# Reading a nanobody interface on a DUF4926 domain, one mutation at a time

## The surface under the binder

The binder covers one face of a small bacterial DUF4926 domain-containing protein: a patch of neighbouring β-strands plus the loop beside them. The strands offer greasy side chains with acidic and polar ones in between, while the loop offers mostly backbone and one more acid. The binder is a nanobody (VHH), numbered here straight along the chain, not by an antibody scheme.

Target sequence: MKFKLYQEVVLLSDILEKNLKKGDIATVIDFHPSKHTADGYSLEVFNALGDTIAVLTLPESGIDELKESEVLSIRVLENI

Starting nanobody: QVQLQESGGGLVQAGGSLRLSCAASRSDVRILEANWYRQPPGMQRELVATIKGAGRTNYADSVKGRFTISRDRARNTVYLQMNSLKPEDTGVYYCNAKVFYRDTGDTRNYWGQGTQVTVSS

Here is the predicted structure of the unmutated complex.
Amino acid sequence: MKFKLYQEVVLLSDILEKNLKKGDIATVIDFHPSKHTADGYSLEVFNALGDTIAVLTLPESGIDELKESEVLSIRVLENI
Amino acid sequence: QVQLQESGGGLVQAGGSLRLSCAASRSDVRILEANWYRQPPGMQRELVATIKGAGRTNYADSVKGRFTISRDRARNTVYLQMNSLKPEDTGVYYCNAKVFYRDTGDTRNYWGQGTQVTVSS
């Protein structure tokens, strides 16, 4: 598996139905190997206080590792 | 249905310790976050400890410094370590957990059935 369990990753696209955007940080909480398609990862997204605000599954191509060249910043969640 | 099973309760003398466990034994779910509640005799259920998805913990003032909530993701289990027990800690302890379903990613909250803790003086 390319990403380890409980590793932090970055979303590569918006997930509008979950109010998530490209650049949001997630934690890998499960792995779904596939023989015929890309592997999948279940992800947990937290707010700044550590509450879980979303759980979702994306293909490997939908996430990437954090890089030394990147600085984290705050994105304010929109009201419902 | 997911079943949360508490264990580790019992009778203990004041000053003693107990460790409660709350397990989700199905392989198709994972515990994300959890709470321990207790219901003292003749009283309403009250929150004792919380562990959030990211691992941050919170405690009721009455147990702070004596109780520790933790989780073991590999065993799909949440614990409550209870030290320096007092008679007022007597009650039925309930696990409440948010789980996610591995195949769908859906989340849902469940309660355990409770485990009795009795602290004698």

Everything below is computed: the structures are model predictions and binding was judged in silico from the model's own view of the interface, so nothing here was measured.

In the starting model, the binder's CDR2 worked the target's loop. K52 paired with D51 and lay against G50, A54 sat on F46 and G50 with a backbone-to-backbone H-bond to G50, and R56 H-bonded to the backbone of L49. CDR3 worked the strands: F100 covered I29, D30 and V55, R102 paired with D30, and T107 rested on V55. Framework R73 lay against Y6.

Each step below changed the running best, and a variant replaced it only if it was predicted to do better.

## Around D30 and E44

The first step was L32→D/R56→K/R102→G. L32, in CDR1, only grazed the target's I29, E44 and V55. R56 held the L49 backbone, and R102 held D30 through a salt bridge. From what the model says, this trio likely diminishes binding, by a wide margin, so the starting design stayed the running best. The model found no trustworthy placement for the new side chains. A likely factor is charge: D32 puts an acid near E44, and G102 cannot pair with D30.

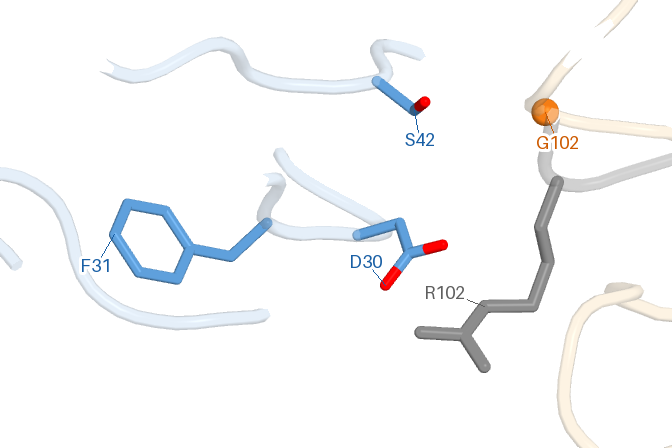
Close-up of R102→G laid onto the earlier design's pose, with the old side chain in gray, the new one in orange and target residues D30, F31 and S42 in blue. In every panel, a dashed line is a polar contact in that particular model; some don't hold up in repeat predictions, and the text doesn't count them.

Next came L32→N/F100→Y. L32 again had its light contact with I29, E44 and V55, and F100 was the aromatic lying over I29, D30 and V55. There is reason to expect that this pair makes binding to the target much weaker, and it was not kept. The pose was too uncertain to read contacts from. N32 swaps a greasy side chain for a polar one, which may be part of the cost, but the two mutations can't be separated.

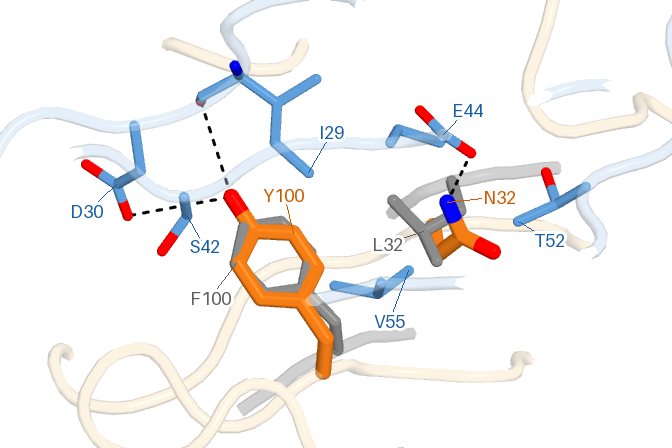
Close-up of F100→Y and L32→N with target residues I29, D30, S42, E44, T52 and V55.

The third step was L32→V/A54→F/R102→T. It touched L32 once more, the small A54 on F46 and G50, and the R102 salt bridge to D30. For this set, the model expects binding to fall a long way, and the running best was unchanged. No dependable contacts came out of it. T102 has no charge to offer D30, and F54 is far bulkier than alanine; either could contribute.

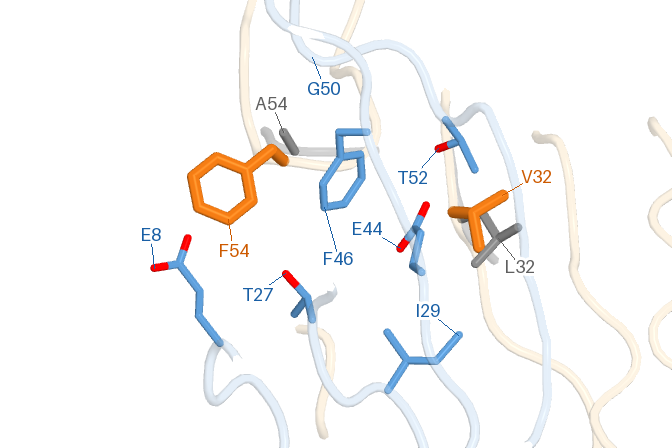
Close-up of A54→F and L32→V with target residues E8, T27, I29, E44, F46, G50 and T52.

## The G50/D51 loop

Then K52→I/G53→S/R102→L. K52 paired with D51 and lay against G50, G53 skimmed E44, F46, G50 and T52, and R102 paired with D30. Here the triple mutation lowers predicted binding heavily, so it was dropped. Again the model could not place the new residues with confidence. Both I52 and L102 are uncharged, so two salt bridges to target acids would be unavailable, a plausible reason for the drop.

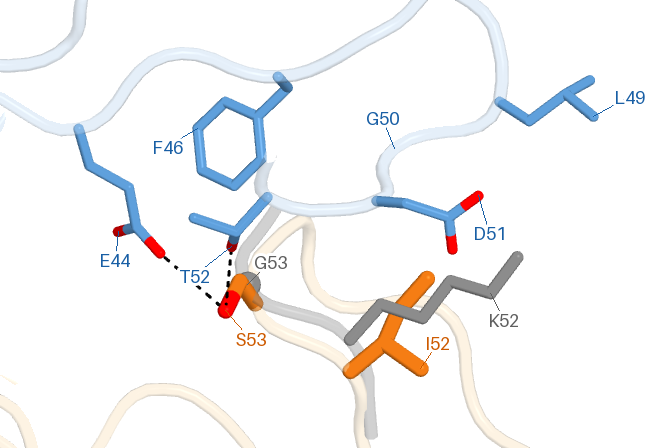
Close-up of G53→S and K52→I with target residues E44, F46, L49, G50, D51 and T52.

## From V55 to T57

L32→F/F100→Y/G105→E followed. L32 and F100 had their usual contacts, and G105, in CDR3, just brushed V55. If the binder takes on these three, its engagement with the target will likely be impaired, plainly though not drastically, and the running best stood. This time the pose was readable. F32 lay on E44 and T52, Y100 kept I29 and V55 but not D30, and E105 reached L56 and the backbone of T57. Binder R73 also gained a salt bridge to E44. These contacts don't explain the decline.

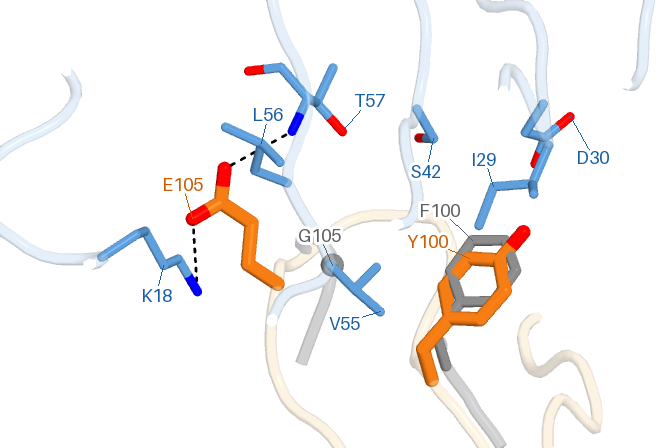
Close-up of F100→Y and G105→E with target residues K18, I29, D30, S42, V55, L56 and T57.

The next step was L32→T/E33→W/F100→L. E33 had only a passing contact with T52, beside the familiar L32 and F100. The predicted binding outcome for this set, with the running best as the point of comparison, is a loss, and a large one. It was not carried forward, and its contacts could not be trusted. L100 is greasy but not aromatic, so a flat ring over I29 and V55 may matter; W33 and T32 leave that open.

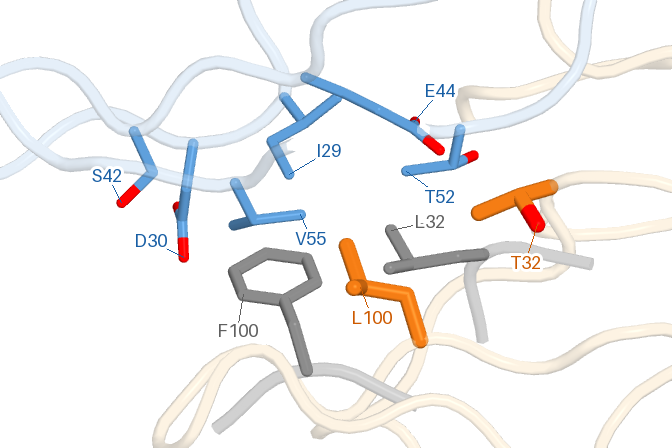
Close-up of F100→L and L32→T with target residues I29, D30, S42, E44, T52 and V55.

E33→K/G105→L/R108→E came after. E33 grazed T52, G105 brushed V55, and R108 had no steady contact with the target. From what the model says, this combination likely enhances binding, a plain gain, and it became the running best. L105 now lightly touched H32, S42 and T57, L32 settled on E44, and K52 added an H-bond to the L49 backbone. K33 and E108 made no steady contact. Replacing an acid with a base near D51 suits the charge there, though the gain belongs to the set.

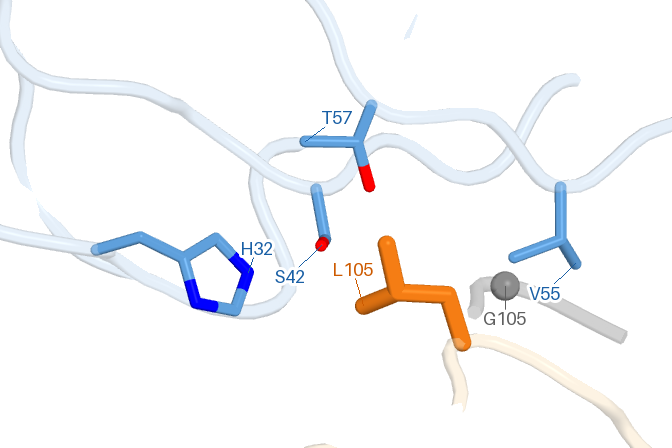
Close-up of G105→L with target residues H32, S42, V55 and T57.

## CDR2 over the loop again

On that new background, K52→I/G53→I/A54→H was tried. K52 held D51 and the L49 backbone, G53 skimmed its four neighbours, and A54 sat on F46 and G50 with its backbone H-bond. There is reason to expect that this stretch of changes makes binding to the target far weaker, so the running best remained. No reliable pose emerged. I52 can neither pair with D51 nor H-bond from its side chain, which probably hurts.

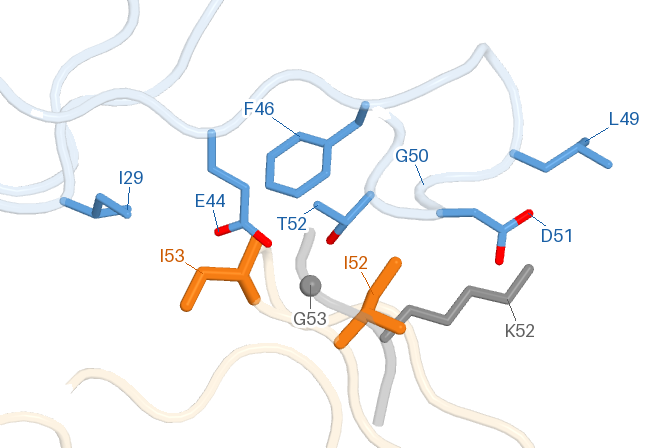
Close-up of G53→I and K52→I laid onto the earlier design's pose, with target residues I29, E44, F46, L49, G50, D51 and T52.

G53→D/R56→M was next. G53 still had its light touch on E44, F46, G50 and T52, while R56 lay on L49 and now H-bonded to the backbone of A48. For this pair, the model expects binding to fall sharply, and it was set aside. Contacts were again unreadable. D53 would bring a negative charge close to E44, a likely source of repulsion.

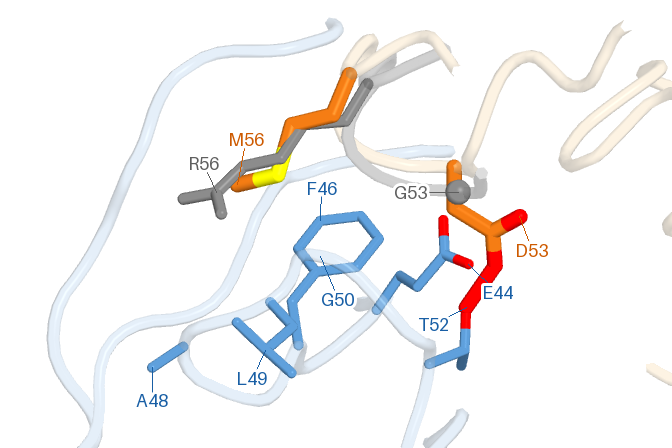
Close-up of G53→D and R56→M with target residues E44, F46, A48, L49, G50 and T52.

Then came G53→R/F100→M/R102→Y. G53 was as before, F100 now covered I29, S42 and V55, and R102 paired with D30. Here the three mutations together lower predicted binding by a large amount, and the running best held its place. The model gave no usable placement. Y102 carries no positive charge for D30, and R53 is much larger than glycine; both are candidate causes.

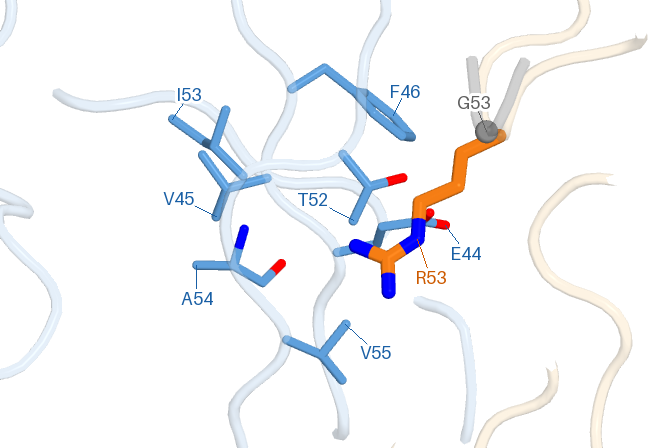
Close-up of G53→R laid onto the earlier design's pose, with target residues E44, V45, F46, T52, I53, A54 and V55.

## CDR3 over the strands

A54→S/F100→Y/Y101→L changed A54 on F46 and G50, F100 on I29, S42 and V55, and Y101, which had no steady contact. If the binder takes on this set, its engagement with the target will likely be enhanced, plainly so, and it became the running best. S54 kept alanine's contacts and added a side-chain H-bond to the G50 backbone. Y100 kept the ring over the strands, regained D30, and H-bonded to D30 and S42. L101 still touched nothing steadily. Added polar groups facing polar partners are the likely reason.

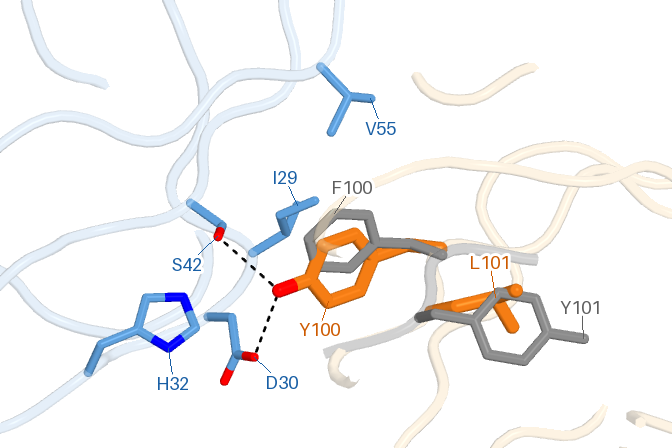
Close-up of F100→Y and Y101→L with target residues I29, D30, H32, S42 and V55.

S54→A/R56→G/D103→E followed. S54 had the contacts just described, R56 now only lay against L49, and D103 touched nothing steadily. The predicted binding outcome, with the running best as the point of comparison, is a wash, so the set was not adopted. A54 lost the side-chain H-bond and G56 lost L49, while the salt bridge to D51 passed from K52 to K33. That exchange keeps a charge pair on D51, which may help explain the level result.

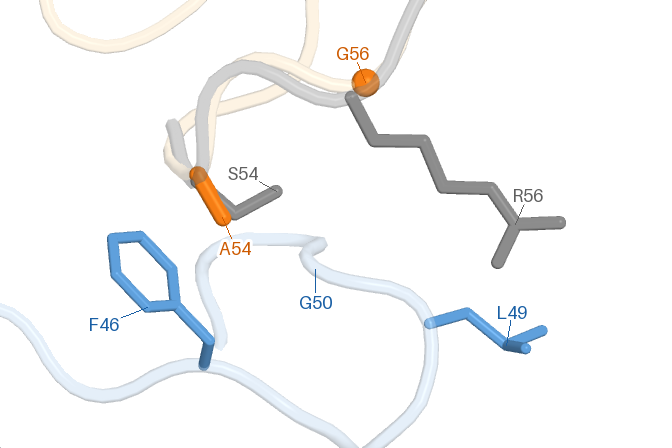
Close-up of S54→A and R56→G with target residues F46, L49 and G50.

Next, K98→L/N109→D. K98, at the start of CDR3, grazed T52, and N109 had no steady contact. From what the model says, this pair likely enhances binding, another plain gain, and it was carried forward. L98 now rested firmly on T52, D109 still touched nothing, and K33 took over the salt bridge to D51 from K52. The better fit of L98 is a reasonable guess at the cause, though N109→D was never tested apart from it.

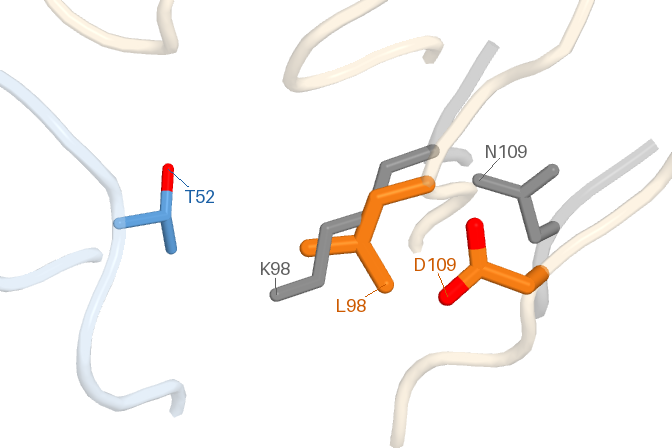
Close-up of K98→L and N109→D with target residue T52.

## The edges of the patch

S54→A/Y100→F/L105→G took on three contact residues: S54 on F46 and G50, Y100 on I29, D30, S42 and V55 with two H-bonds, and L105 on T57. There is reason to expect that this makes binding to the target much weaker, and the running best stayed. F100 kept its packing but had no H-bonds, A54 held only F46, and G105 merely brushed V55. R30 also came away from I29, though K52 regained D51. Losing polar and greasy contacts together probably outweighed that.

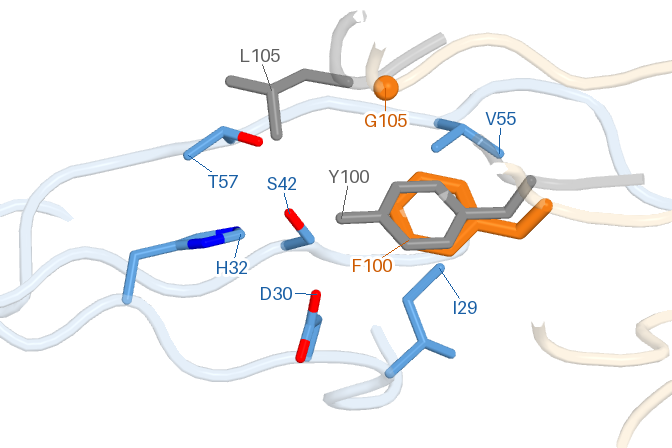
Close-up of Y100→F and L105→G with target residues I29, D30, H32, S42, V55 and T57.

R30→A/Y100→W/L105→Y came next. By now R30, in CDR1, lay on L5 and I29, H-bonded to Y6 and the I29 backbone, and paired with D30. Y100 and L105 were as before. For this set, the model expects binding to fall, clearly but less steeply than in the previous step, and it was rejected. A30 touched nothing steadily. W100 kept its packing and the H-bond to D30 but not S42, and Y105 gained H32. The emptied R30 site is the most visible loss.

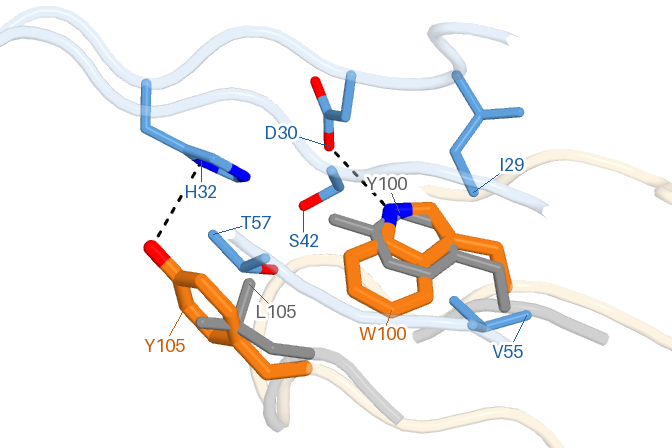
Close-up of Y100→W and L105→Y with target residues I29, D30, H32, S42, V55 and T57.

S54→I/R56→G/T107→I changed S54 on F46 and G50, R56 on L49, and T107 on V55. Here the trio lowers predicted binding by a wide margin, so nothing was kept. I54 still lay on F46 and G50 but had neither H-bond, G56 left L49, and I107 kept V55. R30 and K33 also lost their salt bridges, while K52 regained one to D51. Isoleucine cannot H-bond through its side chain, which likely contributed.

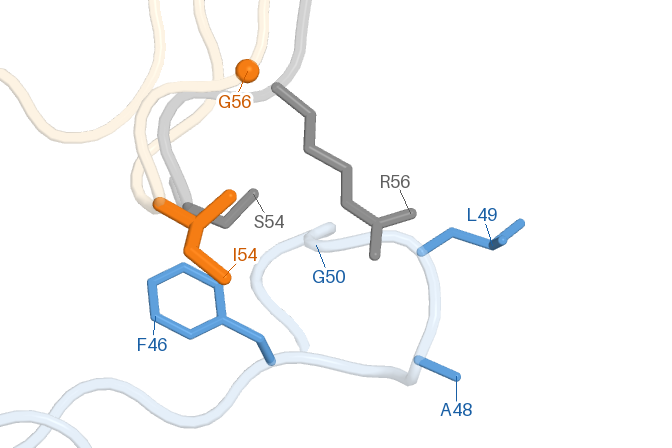
Close-up of S54→I and R56→G with target residues F46, A48, L49 and G50.

L32→N/R56→H/L105→Y replaced L32 on E44, R56 on L49 and L105 on T57. If the binder takes on these changes, its engagement with the target will likely be badly impaired, and the running best went on unchanged. N32 did H-bond to E44, but H56 only grazed the loop, and Y105 moved from T57 to H32. R30 lost L5, Y6 and its packing on I29. The weakened R30 contacts may matter more than the one new H-bond.

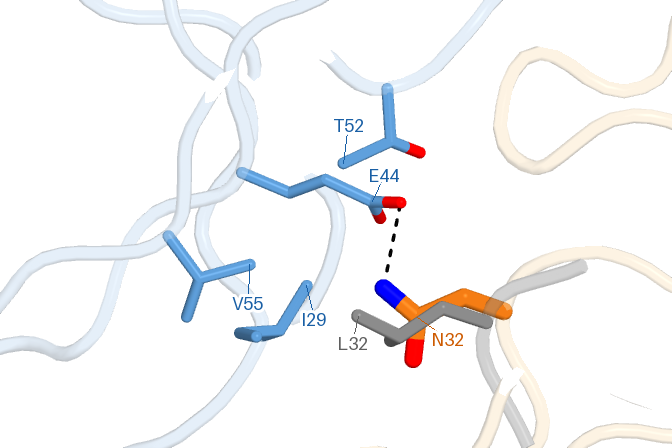
Close-up of L32→N with target residues I29, E44, T52 and V55.

G53→K/R102→K/L105→W altered G53 with its light loop contacts, R102 paired with D30, and L105 on T57. The predicted binding outcome, with the running best as the point of comparison, is a heavy loss, and the set was discarded. The model could not position the new residues reliably. K102 keeps the positive charge, so charge alone can't account for this; the bulk of K53 and W105 is a possible cause.

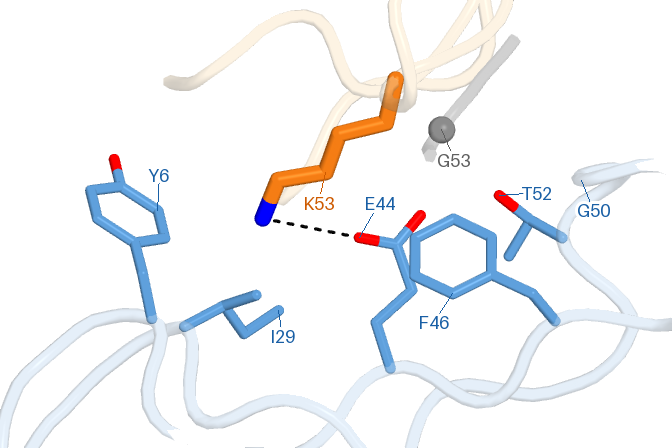
Close-up of G53→K with target residues Y6, I29, E44, F46, G50 and T52.

R30→L/S54→T/Y100→R changed R30 with its polar and charged contacts, S54 with its H-bonds to G50, and Y100 with its H-bonds to D30 and S42. From what the model says, this likely diminishes binding by a large amount, so it was not adopted. L30 touched only D30, T54 kept its packing but neither H-bond, and R100 reached S42, T57 and V55 but not I29 or D30. Leucine cannot replace arginine's charge beside D30, a likely part of the cost.

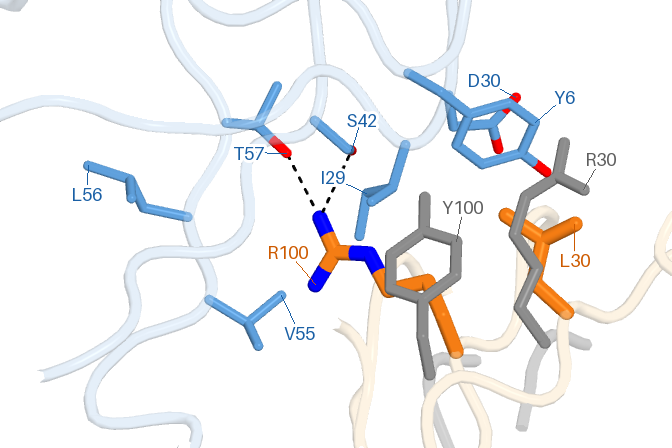
Close-up of Y100→R and R30→L with target residues Y6, I29, D30, S42, V55, L56 and T57.

That leaves the design from the K98→L/N109→D step as the overall best, predicted to be far better than the start, with a confidently modelled interface.

Final nanobody: QVQLQESGGGLVQAGGSLRLSCAASRSDVRILKANWYRQPPGMQRELVATIKGSGRTNYADSVKGRFTISRDRARNTVYLQMNSLKPEDTGVYYCNALVYLRDTLDTEDYWGQGTQVTVSS

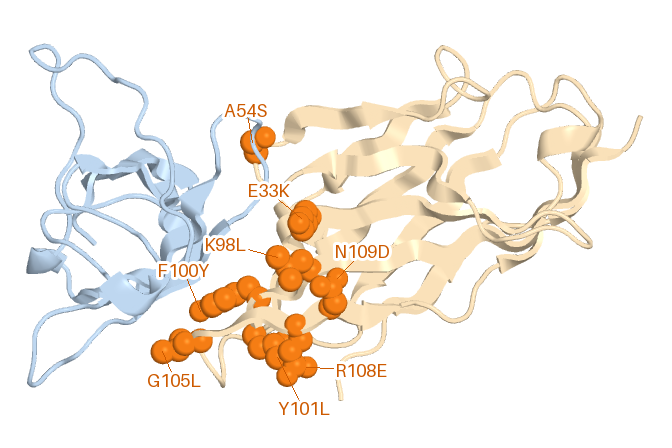
The whole final complex, with the target in pale blue, the binder in pale orange and the side chains that differ from the start as orange spheres.

## What this target wants from a binder

The predictions favor positive charge facing the target's acids. In the final model R30 and R102 both pair with D30, and K33 pairs with D51 while K52 lies alongside and holds the L49 backbone. Every replacement tried at 30, 52 or 102 sat in a losing set, even lysine at 102, so arginine looks like the safer choice there.

Position 100 favors an aromatic ring that can also H-bond, over I29, D30, S42 and V55. Tyrosine came with a gain only when L32 was left alone; phenylalanine served earlier but came with a loss later, and leucine, methionine, tryptophan and arginine all appeared in losing sets.

CDR2 favors small residues over the loop. G53 is best left as glycine, since serine, isoleucine, aspartate, arginine and lysine all came with large losses. At 54, serine fits well and alanine may be tolerable, while phenylalanine, histidine, isoleucine and threonine fared badly in company. R56 is less clear: glycine there was part of a wash and also of a large loss.

Modest greasy side chains suit the rest: leucine at 32 on E44, at 98 on T52 and at 105 on T57. Polar, smaller or larger swaps at 32 all sat in losing sets, as did glycine, glutamate, tyrosine and tryptophan at 105. Avoid adding acids near E44 or D51, and avoid bulk at 53. Because nearly every step combined mutations, treat these as leanings of the model, best checked one mutation at a time.